# Fitting a nanobody to a mixed polar and nonpolar surface

A site that mixes hydrocarbon with polar groups poses a chemical problem. Covering the hydrocarbon releases water, which is favorable, but each polar group buried along the way needs a new partner. The target here, the UPF0102 protein A2621_00360 from Alphaproteobacteria, presents such a site across a helix, neighboring strands and loops. The binder is a 118-residue nanobody. All structures and effects on binding come from computation, not from experiment.

Target sequence: MKTDKSQRGTLSYKKGLWAEEWGALVLRLKGHRILEKRYKTPGGEIDLITETLDHIVFVEVKARATLSEAAYALTPKQKSRLHTAALYYLQRNPSVKKCRFDVLLVKPGSFPVHLKNILWNE

Starting nanobody: QVQLQESGGGLVQPGGSLRLSCAASGSGFRIEAMGWYRQVPGKERELVATIDSKGVTYFADSARGRFTISRGNAKNTVYLQMNNLKPEDTAVYYCWSVAAGGEWLSTWGQGTQVTVSS

The two are predicted to dock like this:
Amino acid sequence: MKTDKSQRGTLSYKKGLWAEEWGALVLRLKGHRILEKRYKTPGGEIDLITETLDHIVFVEVKARATLSEAAYALTPKQKSRLHTAALYYLQRNPSVKKCRFDVLLVKPGSFPVHLKNILWNE
Amino acid sequence: QVQLQESGGGLVQPGGSLRLSCAASGSGFRIEAMGWYRQVPGKERELVATIDSKGVTYFADSARGRFTISRGNAKNTVYLQMNNLKPEDTAVYYCWSVAAGGEWLSTWGQGTQVTVSS
Repeated sequence: MKTDKSQRGTLSYKKGLWAEEWGALVLRLKGHRILEKRYKTPGGEIDLITETLDHIVFVEVKARATLSEAAYALTPKQKSRLHTAALYYLQRNPSVKKCRFDVLLVKPGSFPVHLKNILWNE
Repeated sequence: QVQLQESGGGLVQPGGSLRLSCAASGSGFRIEAMGWYRQVPGKERELVATIDSKGVTYFADSARGRFTISRGNAKNTVYLQMNNLKPEDTAVYYCWSVAAGGEWLSTWGQGTQVTVSS
């Protein structure tokens, strides 16, 4: 209760159901099939897991980031959790498709910014 | 492209042991996880055990306690030690990997037959 009500000085926006639902809708319009929402594992969580003809896509939805390094960057801890959760998924849902990691930046009143393949190895 | 080569399958009596090996080869990739699945004809391929790049293991209930999984020093080889084998363990065992070389890609080996019978 306190964090949601106090929002003082922070531009960090708690990911809510609306951001993930909006993200899911936008990805459906782009031809993705939604496989999982808020996929939880002991080592991390993935906001959306989707499928296209060529890929399984692990998606992190960010509603607005007040930056520091880069608005769309993931910290090493966030990357590690996302990698762990993705492996957990693939162990239980093996696929012959390529997999990639995307970030979807969601802003009220505008179309999302879709950053593809952001966890390659740099 | 990652290529997987399995070895170590064969015929064994109940109660016996086998050690399966799988080596990943190719260039331009980093292995994120490797493991073993098995398939009995007419059934879906099922997980046996996996190990990730951090050494974290996961086992199906049927394998827990009897099988162990480990990596070679170069981390591109995975081993499945199978002890106290039972007729129900008879299957084709497939090596599986997830490798990163830009995007992640899962790859399967060709399979090695394990037969447990008296």

Residues are numbered sequentially along each chain, not by an antibody scheme. At the start, binder W104 in CDR3 lies among target H83, A86, L87, L90, C99 and F101, while binder Y37, T50 and W96 gather around target Q91. Each trial makes one or two replacements in the template, meaning the best design so far.

## Position 50 and the target helix

Trial 1 makes the replacement T50S in CDR2, where the threonine packs against target Q91 and hydrogen-bonds to it. If T50S is applied, predicted binding goes down, so the template is unchanged. Serine still touches Q91 but loses the hydrogen bond. Threonine's extra methyl group may help it fill this space and orient its hydroxyl.

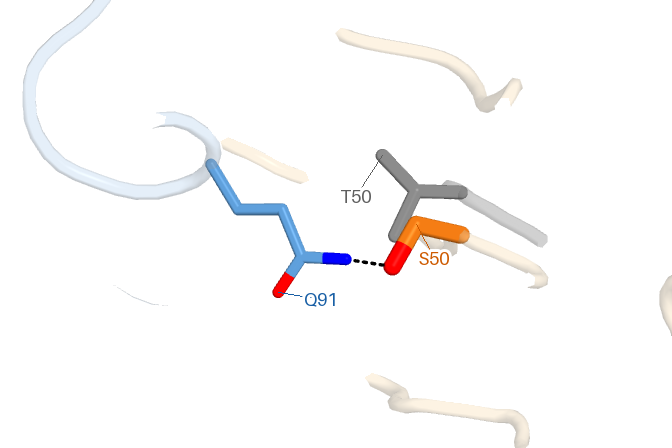
T50S beside target Q91, with the old side chain gray, the new one orange and the target's residues blue. Each close-up shows one of several predicted models, with close polar atoms joined by dashes; a bond that most other predictions lack is treated as absent in the text.

Trial 2 combines T50L, at the same contact with Q91, and R30E in CDR1, where the arginine has no persistent partner. What the pair does is reduce predicted binding sharply, and it is discarded. The model finds no reliable pose, so new contacts cannot be described. Leucine may crowd Q91 while offering it no polar partner, but the charge reversal at position 30 could also be responsible.

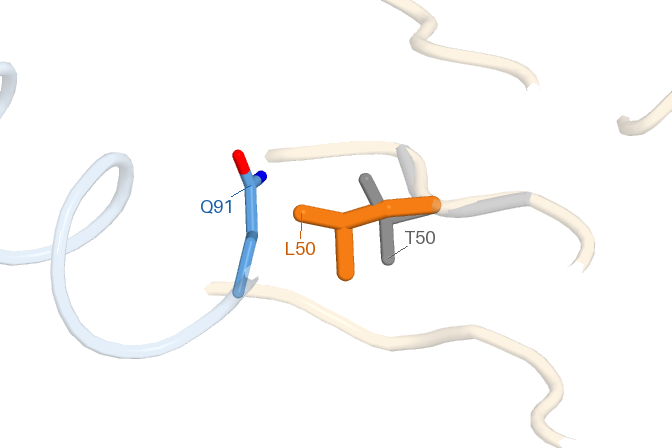
T50L near target Q91, with the variant superimposed on the template's pose.

## The CDR3 loop

Trial 3 introduces S106G, removing a side chain that only grazes target S95. Upon this replacement, the complex is predicted to form more readily, and the variant becomes the template. Glycine lies lightly against target S95, V96 and K97. Binder W96 gains packing on target P94 and a hydrogen bond to the S95 backbone, although binder T50 loses its bond to Q91 and binder V98 leaves target L87 and L90. The lack of a side chain probably lets CDR3 settle better against the target loop.

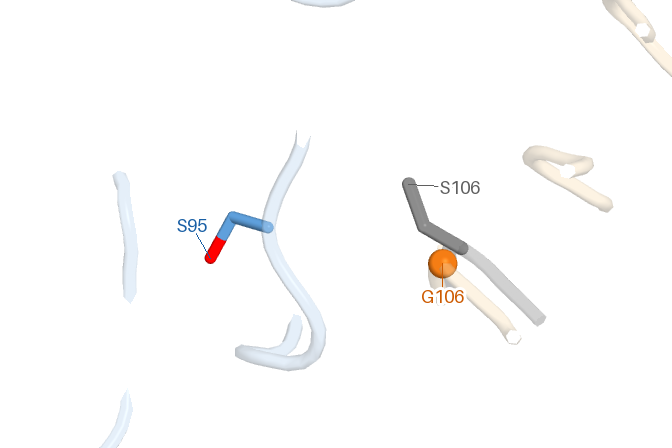
S106G next to target S95.

Trial 4 pairs G101E, at a position without lasting contact, with W104Y. The tryptophan packs on target H83, A86, L87, L90 and F101 and shares a backbone hydrogen bond with C99. Predicted binding deteriorates relative to the template, and neither replacement is kept. Tyrosine preserves the backbone bond, hydrogen-bonds to H83 and reaches target C99 and W120, but it leaves A86, and binder W96 loses its bond to S95. The broader indole may suit this largely nonpolar pocket better, though E101, which finds no partner, could share the blame.

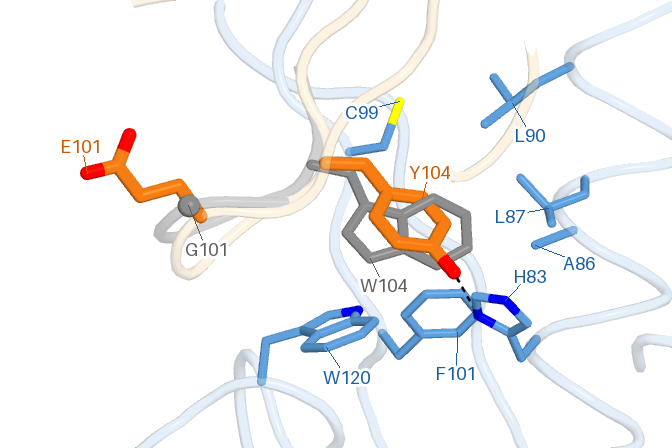
W104Y and G101E, with target H83, A86, L87, L90, C99, F101 and W120.

Trial 5 tests A100R, where the binder's alanine makes no regular contact. The replacement seems inconsequential for predicted binding and is not adopted. Arginine reaches the backbone of target E122, the last residue of the chain. One exposed hydrogen bond may barely repay the cost of immobilizing so long a side chain.

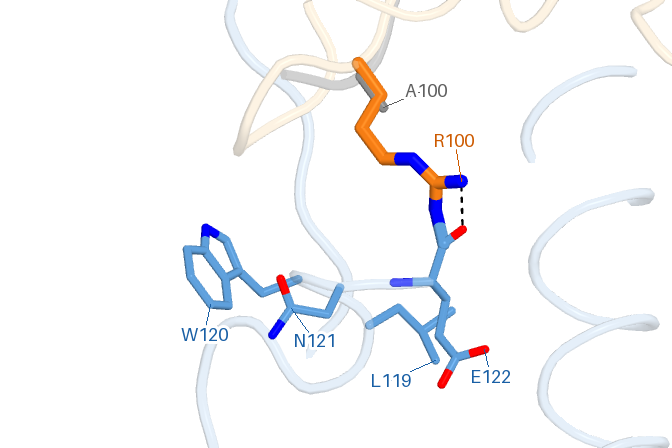
A100R near target L119, W120, N121 and E122.

Trial 6 makes L105K and G106N. The leucine packs on target K98, and the glycine skims target S95 to K97. If both are applied, predicted binding falls steeply, so the template stands. Lysine scarcely meets K98, while asparagine packs on S95 and bonds to the K97 backbone. Binder W96 loses its contacts with P94 and S95, although some contacts with the helix are gained. Repulsion from the target's lysines and crowding at position 106 are both plausible causes.

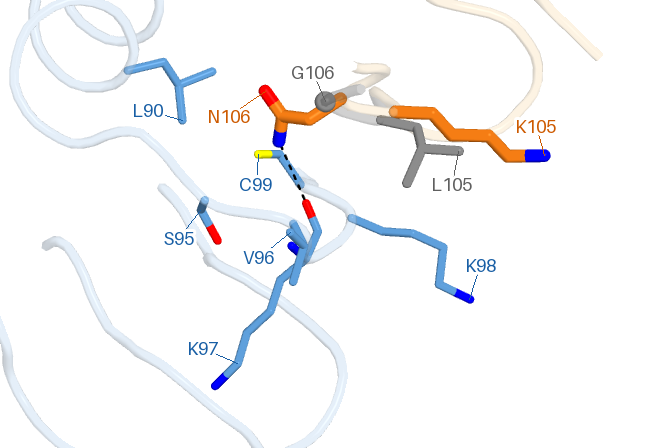
G106N and L105K, with target L90 and S95 through C99.

Trial 7 shortens the same leucine, the one resting on target K98, with L105V. What this does is leave predicted binding about where it was, and leucine stays. Valine only brushes target V96, K97 and K98, which suggests that close packing here contributes little.

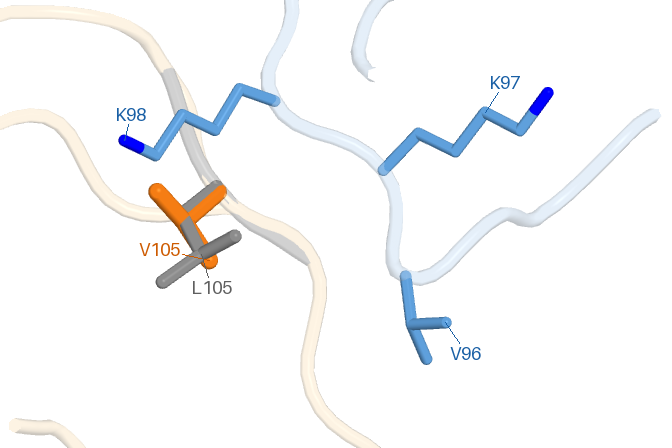
L105V alongside target V96, K97 and K98.

## CDR1, CDR2 and the margins of the site

Trial 8 makes I51V in CDR2, where the isoleucine hardly touches target Q91. Upon this replacement, the modelled complex forms about as readily, and the template is retained. Valine is just as peripheral. Neighboring T50 regains its hydrogen bond to Q91, so that bond alone does not appear decisive.

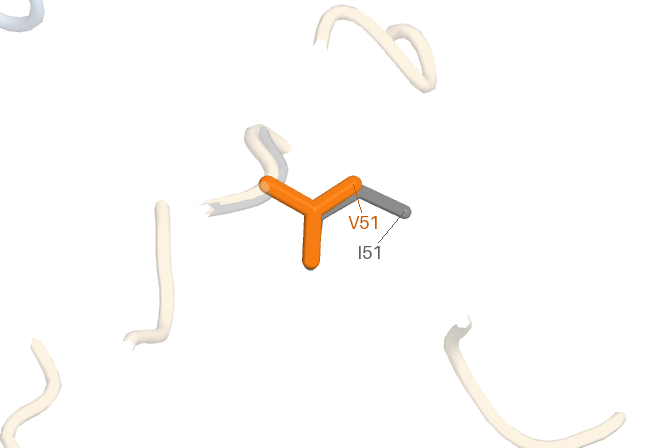
I51V, with no target residue close enough to be drawn.

Trial 9 joins E32L in CDR1 with A100R. In the template, the glutamate hydrogen-bonds to target H83 and packs on L87, while the alanine has no partner. Predicted binding improves, and both replacements enter the template. Leucine only grazes L87, but arginine now bonds to the backbones of target W120 and E122 and packs on N121 and E122. Because A100R alone makes little difference, the gain probably needs E32L, by itself or in concert with the arginine. Removing a carboxylate from beside the nonpolar L87 may lower the cost of shedding water.

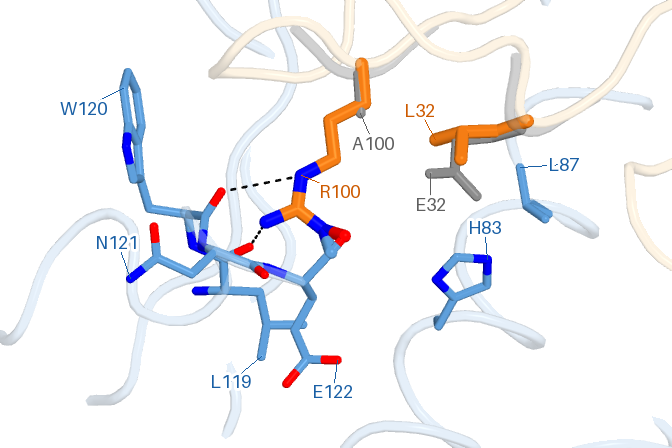
A100R and E32L, with target H83, L87 and L119 through E122.

Trial 10 combines G101R, at a position that lacks a stable contact, with L105V, at the contact with target K98. The pair seems to make little difference to predicted binding and is set aside. Arginine finds no steady partner, and valine lightly touches target K97 and K98. Since L105V is also neutral alone, position 101 appears simply to tolerate arginine.

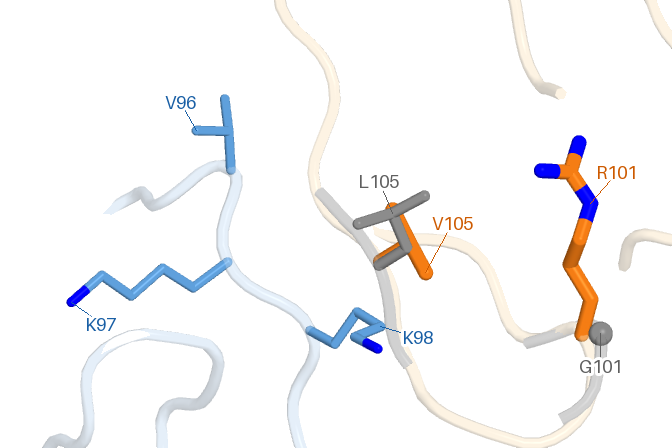
L105V and G101R, with target V96, K97 and K98.

Trial 11 makes R30K in CDR1, where the arginine still has no consistent contact. If it is applied, predicted binding stays roughly flat, and arginine remains. Lysine keeps the positive charge and is equally unengaged. Binder R100 loses its bond to the target E122 backbone, apparently at little cost.

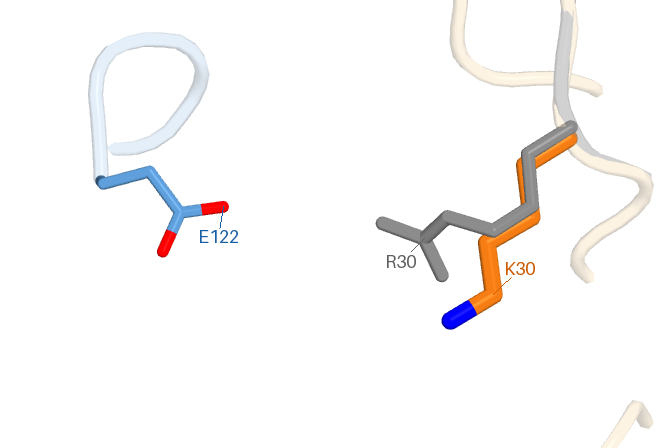
R30K in the vicinity of target E122.

Trial 12 pairs A33V in CDR1 with G106S. The alanine just reaches target L87 and Q91, and the glycine just reaches target S95 to K97. What these replacements do is weaken predicted binding greatly, and both are dropped. Valine adds no firm contact. Serine bonds to the S95 backbone, while binder W96 loses its own bond there and packs on Q91, and binder V98 returns to L87 and L90. This resembles a reversal of trial 3 and again points to glycine at 106, although the branched valine may add to the loss.

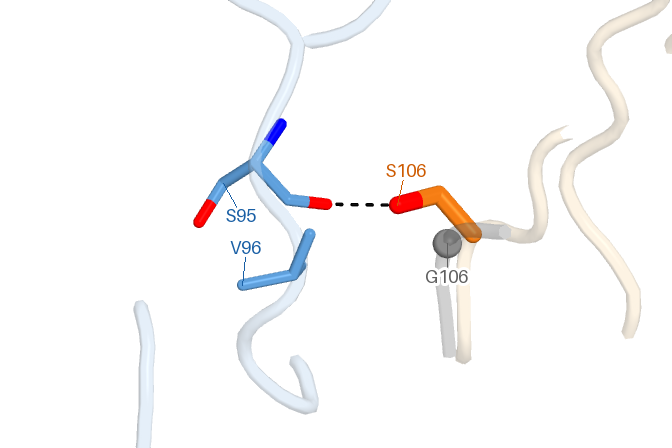
G106S beside target S95 and V96.

## Around target Q91 and the nonpolar pocket

Trial 13 makes T50D and G102Y. The threonine packs on and bonds to target Q91, and the CDR3 glycine is in slight contact with target W120. Upon these replacements, the complex is predicted to form less readily, so neither is carried forward. Yet aspartate keeps both Q91 contacts and adds a salt bridge to target R92, while tyrosine packs on W120 and bonds to target N117. Meanwhile, binder W96 and R100 lose their bonds to the S95 and W120 backbones. Partly burying a charge, or giving up a flexible glycine, may cost more than the new contacts return.

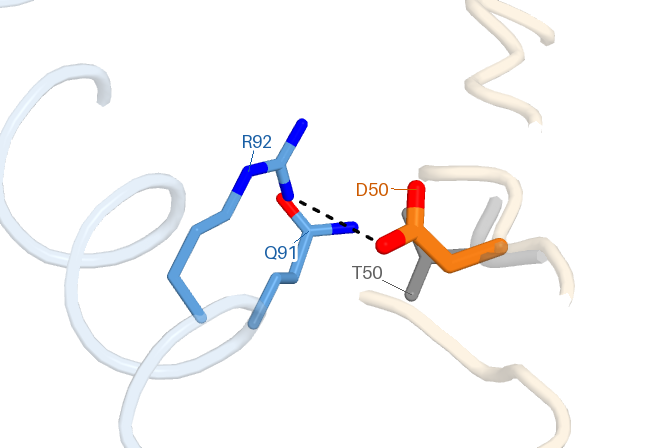
T50D with target Q91 and R92.

Trial 14 uses Y58A to remove a CDR2 ring that packs on target R92. Predicted binding holds about steady, and the template keeps its tyrosine. Alanine scarcely reaches R92, so this contact seems dispensable.

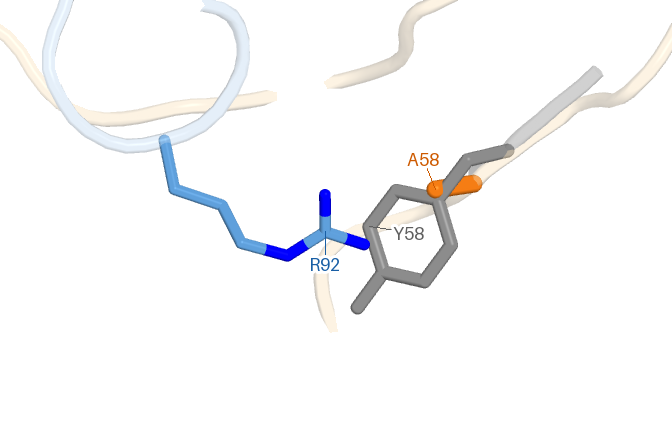
Y58A opposite target R92.

Trial 15 combines W104Y, in the pocket between the target's helix and strand, with T107Q, where the threonine has no steady partner. The pair seems strongly unfavorable to predicted binding and is rejected. Tyrosine again bonds to target H83 and keeps the backbone bond to C99, but it loses A86 and L87. Glutamine engages nothing, and binder W96, R100 and E103 each lose a contact. W104Y is never tested alone, but two losses with different companions suggest that this pocket prefers tryptophan.

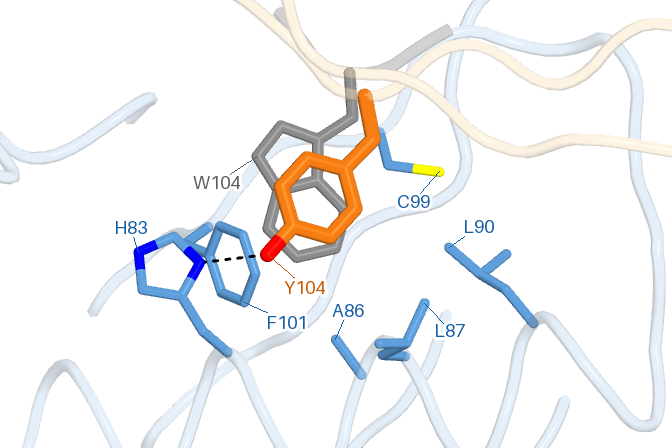
W104Y among target H83, A86, L87, L90, C99 and F101.

Trial 16 makes A33M and G101R. The alanine is at the edge of contact with target L87 and Q91, and the glycine has no lasting contact. If both are applied, predicted binding goes up, and the variant becomes the template. Methionine packs on L87 and Q91, while arginine remains unpartnered. Binder L47 and Y58 now pack on Q91, with Y58 leaving R92, and binder V98 meets L90. The bond from binder W96 to S95 disappears, so it is evidently not essential. Given trial 10, methionine is the likelier contributor, perhaps because its long, flexible chain spans a gap that alanine and valine cannot.

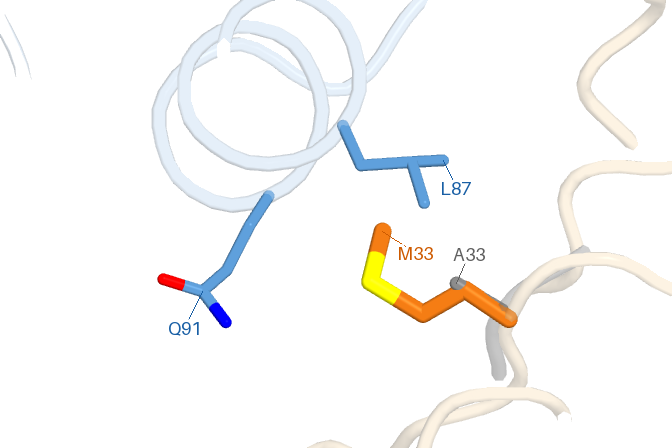
A33M against target L87 and Q91.

Trial 17 pairs T50Q with R100Y. The threonine bonds to target Q91, and the arginine bonds to the backbones of target L119, W120 and E122 and packs on E122. What the pair does is cut predicted binding severely, and it is not kept. Glutamine bonds to Q91 and packs on it, and binder E103 gains a salt bridge to target K98, but tyrosine only packs on target N121. Losing the arginine's backbone bonds is a likely cost, although the longer side chain at position 50 may also fit poorly.

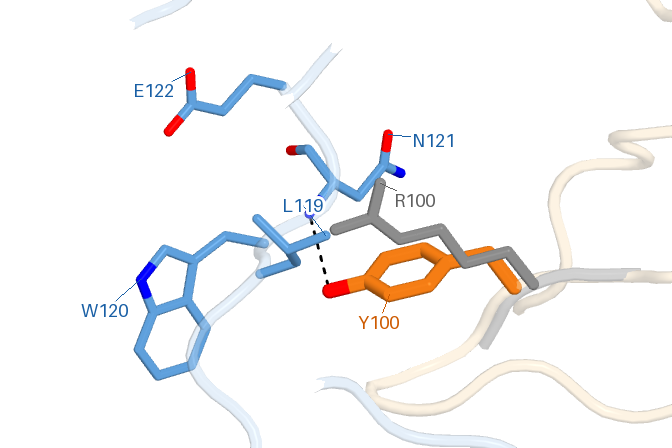
R100Y near target L119, W120, N121 and E122.

## The whole interface

The best design comes from trial 16 and carries E32L, A33M, A100R, G101R and S106G. Its modelled interface is confident, and it is predicted to bind far better than the starting nanobody.

Final nanobody: QVQLQESGGGLVQPGGSLRLSCAASGSGFRILMMGWYRQVPGKERELVATIDSKGVTYFADSARGRFTISRGNAKNTVYLQMNNLKPEDTAVYYCWSVARRGEWLGTWGQGTQVTVSS

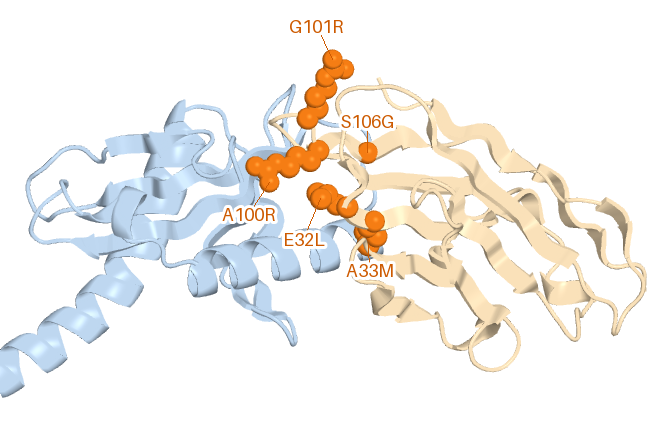
The final complex, with the target pale blue, the binder pale orange and the side chains that differ from the start as orange spheres.

The predictions favor a binder that covers the target helix with nonpolar side chains. Tryptophan at 104 occupies the pocket formed by target H83, A86, L87, L90 and F101 and pairs its backbone with C99. Leucine at 32 and methionine at 33 extend the cover over H83, L87 and Q91. Binder Y37, W96 and W108 rest on target P94, and E103 bonds to target H55, although these four are never varied.

Beside target Q91, the predictions favor the small, neutral threonine at 50. Serine is predicted to bind less well, as is every pair containing leucine, aspartate or glutamine there. Glycine is preferred at 106, against the target loop. Arginine at 100 suits the exposed backbone of the target's tail, though its predicted benefit appears only together with E32L.

Positions 30, 51 and 105 accept conservative replacements, 58 accepts alanine, and 101 accepts arginine. The changes to avoid are a side chain at 106, departures from threonine at 50 and, on less direct evidence, tyrosine at 104 or 100. An added hydrogen bond or salt bridge is not in itself a reason to expect tighter binding to this target.